# Nanobody design against an archaeal chemotaxis methylesterase

The target is an archaeal chemotaxis response regulator protein-glutamate methylesterase, possibly a single domain of it.

Target sequence: MALNILIAEDNAFTSLQYNRILEKEGHKVVITKDGEECLQKYKDEKKKNMKKSQAEDPFDVVVLDQSMPKKTGKQVANEILKSTPNQRIIFASAYALGSDNSLTENFKDKVEFLQKPFSLKKLVRQIGN

Starting nanobody, numbered sequentially: QVKLQESGGGLVQPGGSLRLSCASSVPISSLNYMGWYRQAPGKQRELVAGINNEGFRLYADSVKGRFTISRDDAKNTVFLQMNSLTTEDTAVYYCNANRYSGGKENNYWGQGTQVTVSS

Co-folded model of the target and the binder:
Amino acid sequence: MALNILIAEDNAFTSLQYNRILEKEGHKVVITKDGEECLQKYKDEKKKNMKKSQAEDPFDVVVLDQSMPKKTGKQVANEILKSTPNQRIIFASAYALGSDNSLTENFKDKVEFLQKPFSLKKLVRQIGN
Amino acid sequence: QVKLQESGGGLVQPGGSLRLSCASSVPISSLNYMGWYRQAPGKQRELVAGINNEGFRLYADSVKGRFTISRDDAKNTVFLQMNSLTTEDTAVYYCNANRYSGGKENNYWGQGTQVTVSS
């Protein structure tokens, strides 16, 4: 099933790679290159939904790189979940999950995690869950 | 540290071909991806083509169908075959490699090789 996916990733090759593979799988993908752009895009789409009296999440999935200019993935997720508590979020992080307790403690079981590096097949499978 | 050495640039006529090589000081199987960027005078550096450690290949729309990226793990080398060259392809071509180590993403760059397409 086609999903609407928002991605925040500042590396040119990595973001194009994600875009191409997910579009090949039939998804609609929006790439943003920093945390501020990501939040702005999310807020704009949420505003559109509220004007149409729709109570659905602005995107089916938000994929966040943790290390980004302007706002980190953690900061972006915090702001999104305050306004949209049920938004599906996947963190893509180079940090070992067991070594960064602030990410797991802050979000408990509200978000999904992918440990970088991960395969494109893993990304596609994770999205389809 | 990863050291990258480009070769194969030069002067070529429109419609001609060149093959660029980028030798890595480490096994390319240990890299997340390798690729080529280019920078024309007065322009920003742009992605041309790349290949990741799974063999997934990407091309900029402007070179799709004309350029082919490939890798030879035994030689620790990535190649860019450039066919049907035009003056718009004139630029310095940089090899790039990306690696995760120590919980961090590292990017490495070669010195660049000049490609000039001129009648």
């Amino acid at each position: 099933m086609a999903l609407n996916i928002l991605i925040a990733e500042d590396n040119a090759f990595t973001s194009l790679q994600y875009n191409r593979i997910l579009e090949k799988e039939g998804h609609k993908v929006v790439i943003t290159k920093d945390g501020e752009e990501c939040l702005q895009k999310y807020k704009d789409e949420k505003k559109k939904n509220m004007k149409k009296s729709q109570a659905e999440d602005p995107f089916d999935v938000v994929v966040l790189d943790q290390s980004m200019p302007k706002k980190t993935g953690k900061q972006v997720a915090n702001e999104i979940l305050k306004s949209t508590p049920n938004q599906r979020i996947i963190f893509a992080s180079a940090y070992a999950l067991g070594s960064d307790n602030s990410l797991t403690e802050n979000f408990k079981d509200k978000v999904e995690f992918l440990q970088k590096p991960f395969s494109l097949k893993k990304l596609v499978r994770q999205i389809g869950n | 540290q990863v050291k990258l050495q480009e070769s194969g640039g030069g002067l070529v006529q429109p419609g001609g071909s060149l093959r660029l090589s980028c030798a890595s000081s480490v096994p390319i199987s240990s890299l997340n991806y390798m690729g080529w960027y280019r920078q024309a005078p007065g322009k920003q550096r742009e992605l041309v083509a790349g290949i990741n450690n799974e063999g997934f290949r990407l091309y900029a729309d402007s070179v799709k169908g004309r350029f082919t990226i490939s890798r030879d793990d035994a030689k620790n080398t990535v190649f860019l075959q450039m066919n049907s060259l035009t003056t718009e392809d004139t630029a310095v071509y940089y090899c790039n490699a990306n690696r995760y180590s120590g919980g961090k993403e590292n990017n490495y760059w070669g010195q660049g090789t000049q490609v000039t397409v001129s009648s």

Every structure and every statement about binding here comes from computation, not measurement.

## Step 1: Y33F and N52Y

In the starting design, the initial reference, Y33 in CDR1 hydrogen-bonds to target N11 and N52 in CDR2 to target Q17. Both lie against target F13. Mutating them to F and Y is predicted to destabilize the complex severely.

The variant has no reliable docking pose. Losing a hydroxyl while forcing a large ring in beside F13 may disrupt both hydrogen bonds.

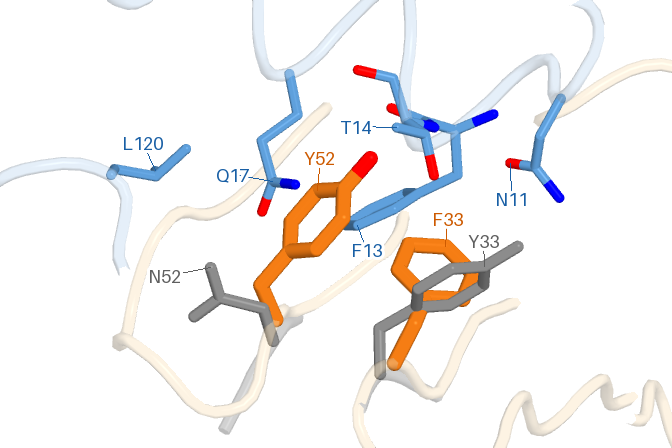
Y33F and N52Y laid onto the reference pose near target N11, F13 and Q17, with old side chains gray, new ones orange and target residues blue. These views use one predicted model apiece and draw its polar contacts as dashes; the discussion ignores those that don't recur across predictions.

## Step 2: Y33L and N52W

The same two hydrogen-bonding neighbors of target F13 become leucine and tryptophan. The calculation disfavors the pair.

Both still touch F13, and W52 meets target Q17, but neither hydrogen bond survives. Binder F56 also loses target L120, and binder L58 loses target F13 and R20, suggesting that the bulky indole shifts CDR2.

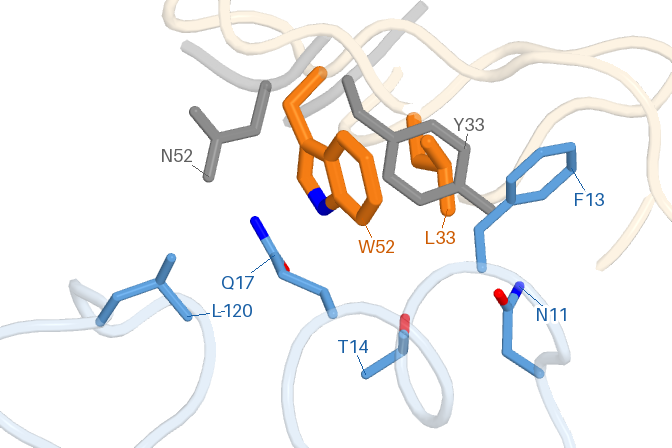
Y33L and N52W beside target N11, F13 and Q17.

## Step 3: Y33F and E54V

Y33F removes the hydroxyl that reaches target N11. E54V replaces a CDR2 glutamate that rests on target S119 and hydrogen-bonds to the backbone of L120. Together they are expected to hurt.

F33 stays against target F13, while V54 makes no lasting contact. Neither side chain can hydrogen-bond, which probably explains the loss.

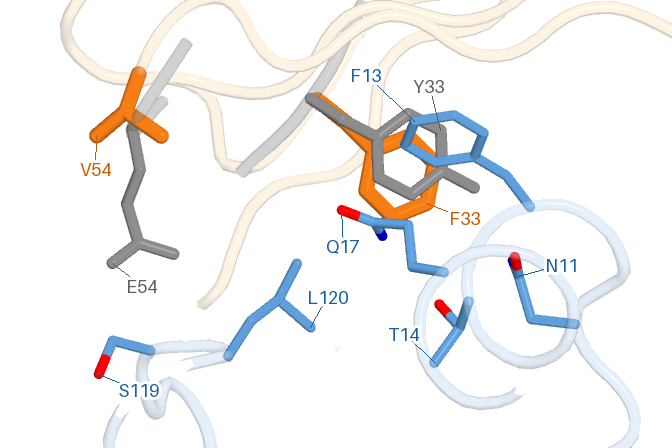
Y33F and E54V with target N11, F13, S119 and L120.

## Step 4: L58R and G103H

L58 in CDR2 covers F13, L16, Q17 and R20 on a target helix, and G103 in CDR3 grazes target A94 and Y95. Arginine and histidine at these positions are predicted to diminish binding sharply.

No dependable pose emerges. Arginine plausibly clashes with a largely nonpolar patch edged by the positive R20, though H103 may contribute.

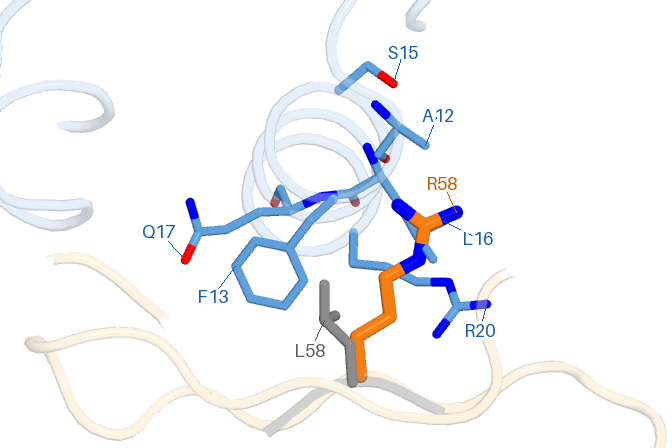
L58R laid onto the reference pose near target F13, L16, Q17 and R20.

## Step 5: Y33H and N53F

Y33, the partner of target N11 and F13, becomes histidine, and N53, a CDR2 residue without steady target contact, becomes phenylalanine. The calculation favors this variant, and it becomes the reference.

H33 keeps a ring against F13 but gives up the N11 hydrogen bond, and F53 makes no steady contact. Binder E105 also comes near the like-charged target D65. These contacts do not explain the gain.

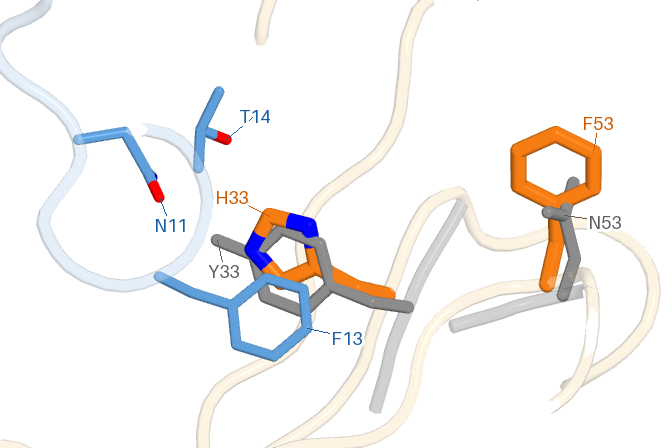
Y33H and N53F, shown with target N11, F13 and T14.

## Step 6: G50S and L58Y

G50 in CDR2 lightly touches target F13, and L58 sits on target F13, L16 and Q17. Adding a hydroxyl-bearing side chain at each is strongly disfavored by the calculation.

The binder cannot be placed with confidence. Serine may crowd F13, or the tyrosine hydroxyl may be buried without a partner.

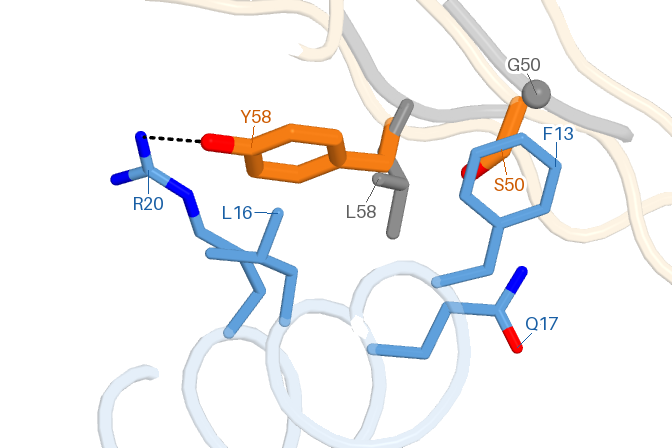
G50S and L58Y near target F13, L16, Q17 and R20.

## Step 7: N98K and N107K

Two CDR3 asparagines that each brush target N11 become lysines. This is expected to hurt badly.

The resulting pose is too uncertain to read. Two long, positive side chains may repel each other or fail to fit where small neutral amides sat.

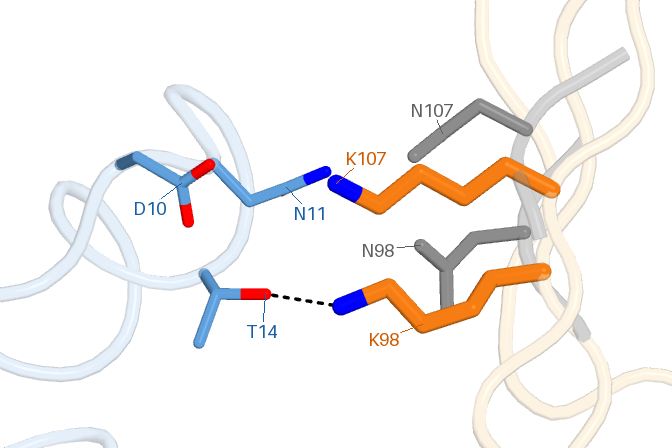
N98K and N107K near target D10, N11 and T14.

## Step 8: H33Y and Y100V

H33, against target F13, reverts to tyrosine. Y100 in CDR3, which lies on target A94, K116 and P117 and hydrogen-bonds to K116, becomes valine. Predicted binding is essentially unchanged, so the reference stays.

Y33 regains the bond to target N11. V100 keeps all three neighbors without the hydrogen bond, while binder E105 forms a salt bridge with K116 and binder F53 reaches P117. These gains may offset the smaller side chain.

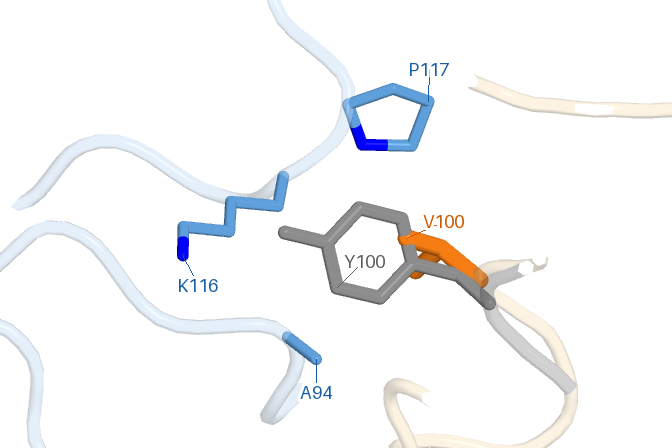
Y100V against target A94, K116 and P117.

## Step 9: H33Y and Y100F

The same reversion beside target F13 comes with Y100F, which removes only the hydroxyl from the ring on target A94, K116 and P117. The calculation is indifferent, and neither mutation is kept.

Y33 again bonds to target N11, and F100 retains the packing without the K116 hydrogen bond. Position 100 seems to serve mainly as a nonpolar contact.

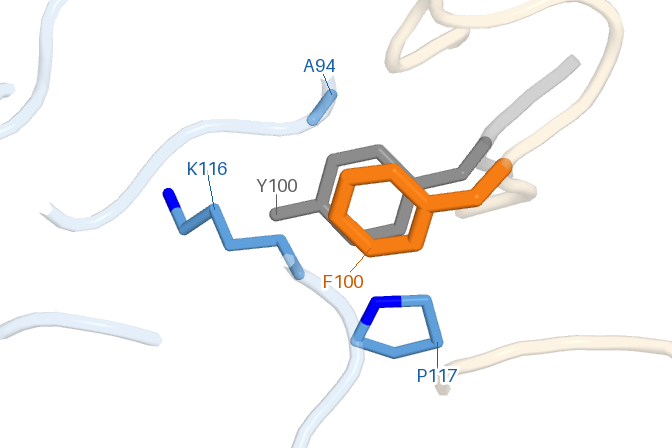
Y100F against target A94, K116 and P117.

## Step 10: F56L and Y100W

F56 in CDR2 rests on target Q17 and L120, and Y100 on target A94, K116 and P117. With leucine and tryptophan in their places, the complex is predicted to be about as stable, and the reference holds.

L56 makes only faint contacts, while W100 keeps the packing but not the K116 hydrogen bond. Binder N52 and E54 lose target F13 and S119. New links from binder H33, L47 and E105 to target T14, A12 and K116, respectively, may compensate.

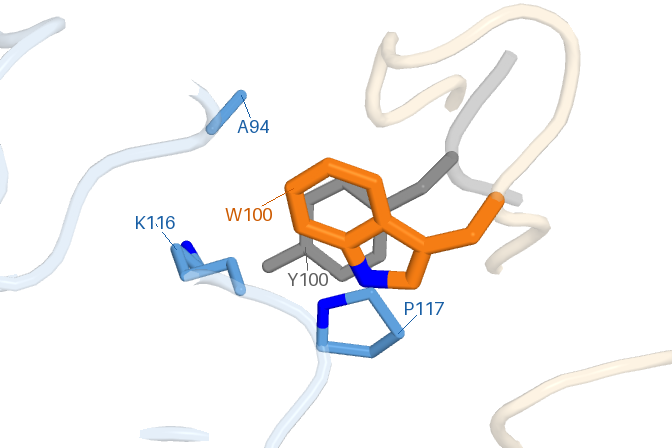
Y100W against target A94, K116 and P117.

## Step 11: L58I and Y100P

L58, on target F13, L16 and Q17, becomes isoleucine, and Y100, on target A94, K116 and P117, becomes proline. The pair is predicted to diminish binding.

I58 keeps its neighbors and adds target R20, but P100 touches only P117. Proline's short reach and rigid backbone are the likelier cause, and new contacts from binder F53 and E105 do not make up the loss.

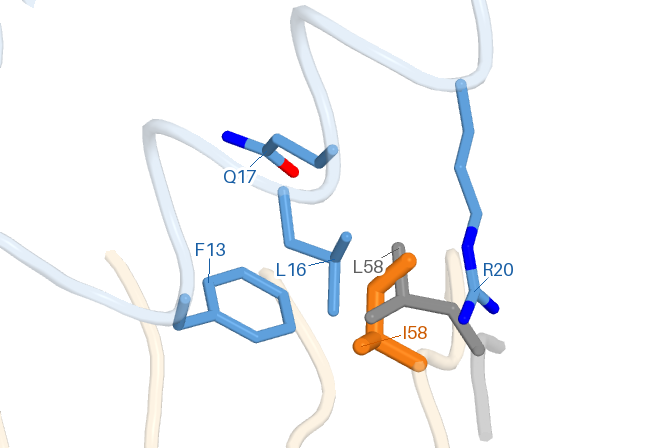
L58I with target F13, L16, Q17 and R20.

## Step 12: L58F and G103N

L58 on the target's F13 helix becomes phenylalanine, and G103, barely in reach of target A94 and Y95, becomes asparagine. This is predicted to stabilize the complex, and both mutations enter the reference.

F58 spans target F13, L16, Q17, R20 and L120, while N103 skims target A94, Y95, A96 and Q115. Binder L47 gains target A12, although binder N52, E54 and F56 each lose a contact. The broad nonpolar ring probably fills the patch better, but its effect is not isolated from that of N103.

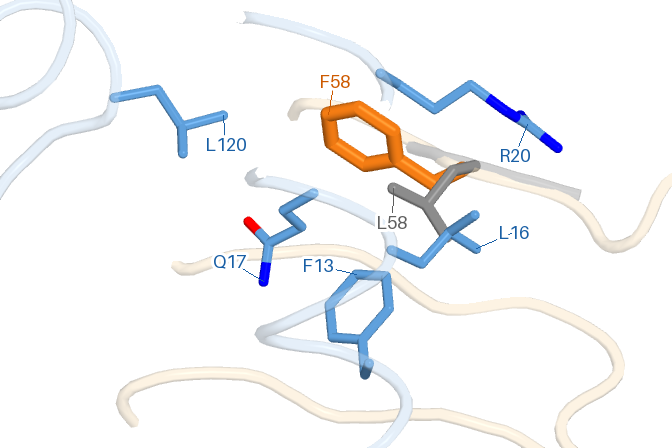
L58F with target F13, L16, Q17, R20 and L120.

## Step 13: R57P and Y100I

R57 in CDR2 has no steady target contact, and Y100 lies on target A94, K116 and P117. Changing them to proline and isoleucine is expected to help, and both are carried forward.

P57 also stays clear of the target, and I100 touches K116 and P117. Binder F53 now meets target F118 and binder E54 regains S119, though binder E105 nears the like-charged target E9. Proline may hold CDR2 in a useful shape, or isoleucine may let the binder sit closer.

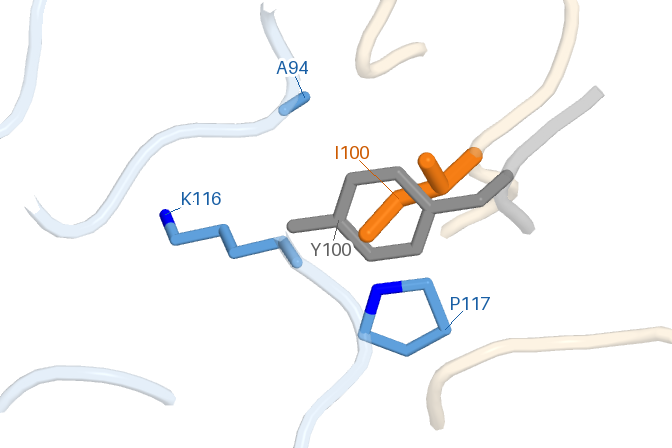
Y100I with target A94, K116 and P117.

## Step 14: G50F and Y59F

G50 grazes target F13, and Y59 in CDR2 hydrogen-bonds to target R20 through its backbone. Phenylalanine at both is predicted to destabilize the complex greatly, so the reference stands.

F59 keeps the backbone bond and F50 presses on F13, so the contacts alone do not explain the drop. As with G50S, a side chain at position 50 may take up room that F13 needs.

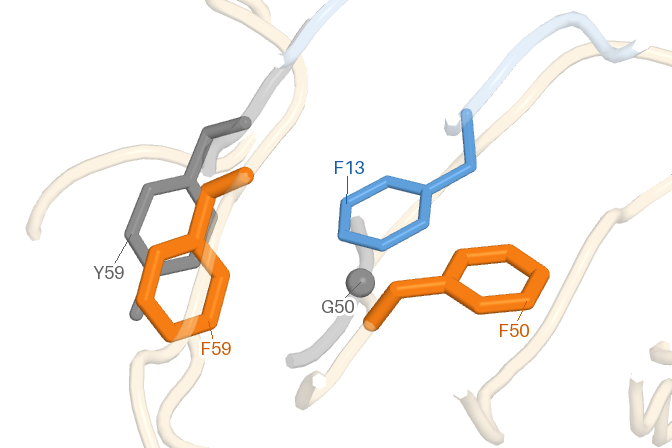
G50F and Y59F with target F13.

## Step 15: E54D and K104N

E54 rests on target S119, and K104 in CDR3 lightly touches target A94. The calculation disfavors shortening them to aspartate and asparagine.

N104 keeps its faint contact, but D54 no longer holds S119, and binder F58 loses target L16. Together with E54V, this suggests that glutamate's length matters and its charge alone is insufficient.

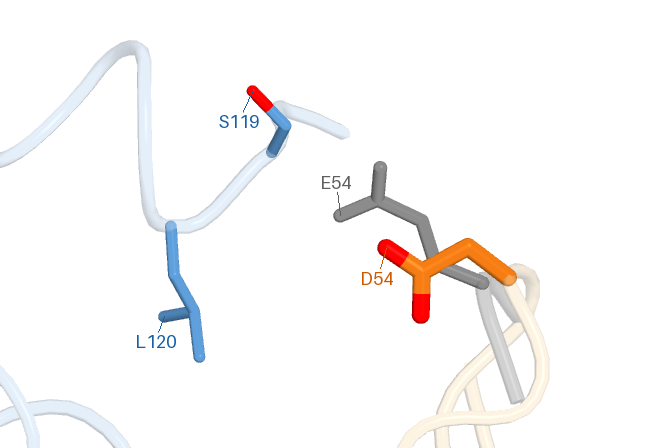
E54D near target S119 and L120.

## Step 16: N52K and N107S

N52 hydrogen-bonds to target Q17, and N107 to target N11. Replacing them with lysine and serine is predicted to diminish binding drastically.

No trustworthy pose remains. Lysine is probably too long and serine too short to reproduce the amides' hydrogen bonds.

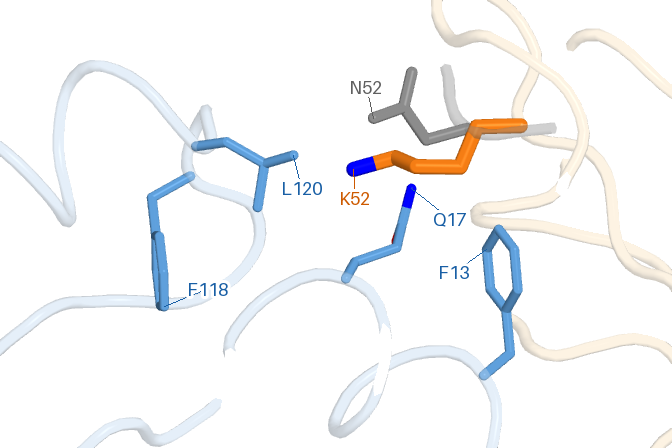
N52K near target F13, Q17, F118 and L120.

## Step 17: F58R and I100W

F58, covering target F13, L16, Q17, R20 and L120, becomes arginine, and I100, on target K116 and P117, becomes tryptophan. The pair is expected to hurt severely.

The binder has no well-defined placement. Tryptophan was tolerated in step 10, whereas arginine at 58 also accompanied a large drop in step 4, making it the likelier cause.

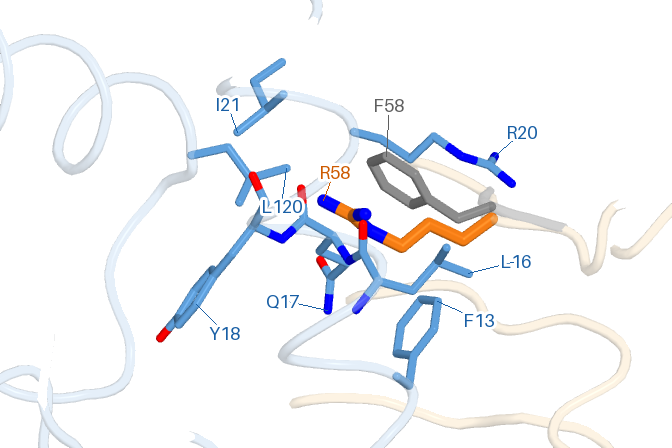
F58R laid onto the reference pose near target F13, L16, R20 and L120.

## The final design

The best design is the reference from step 13, which carries Y33H, N53F, R57P, L58F, Y100I and G103N. The calculation favors it far above the start and models its interface with confidence.

Final sequence: QVKLQESGGGLVQPGGSLRLSCASSVPISSLNHMGWYRQAPGKQRELVAGINFEGFPFYADSVKGRFTISRDDAKNTVFLQMNSLTTEDTAVYYCNANRISGNKENNYWGQGTQVTVSS

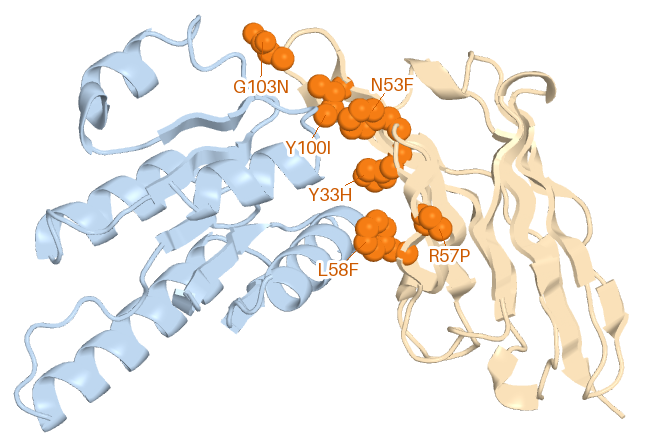
The final complex, with the target pale blue, the binder pale orange and side chains that differ from the start as orange spheres.

## What the target wants

The predictions favor nonpolar cover for the target helix bearing F13. Binder F58 is central, reaching from F13 to L120, with H33 also on F13 and framework Y37 and L47 on target A12. Position 33 fares best with a ring that can hydrogen-bond, either histidine or tyrosine, and position 50 with glycine.

Around this core, the predictions favor keeping the polar partners. In the final model, binder H33 bonds to target T14, N52 to Q17 and N107 to N11, while binder D61 and the backbone of Y59 hold target R20.

Along the target's K116–S119 stretch, the favored design has binder I100 on K116 and P117, F53 on F118, the full-length E54 on S119 and E105 in a salt bridge with K116. Position 100 accepts varied hydrophobic side chains. Binder P57 and N103 arrive with predicted gains, and N103 ends up against target Y95. Like charges remain between binder K64 and target R20, and between binder E105 and target E9 and D65.

The predictions argue against arginine at binder position 58, bulky or charged residues at 52, side chains at 50, shorter residues at 54, proline at 100 and lysines at 98 and 107. Because the mutations come in pairs, each single-position preference remains an inference.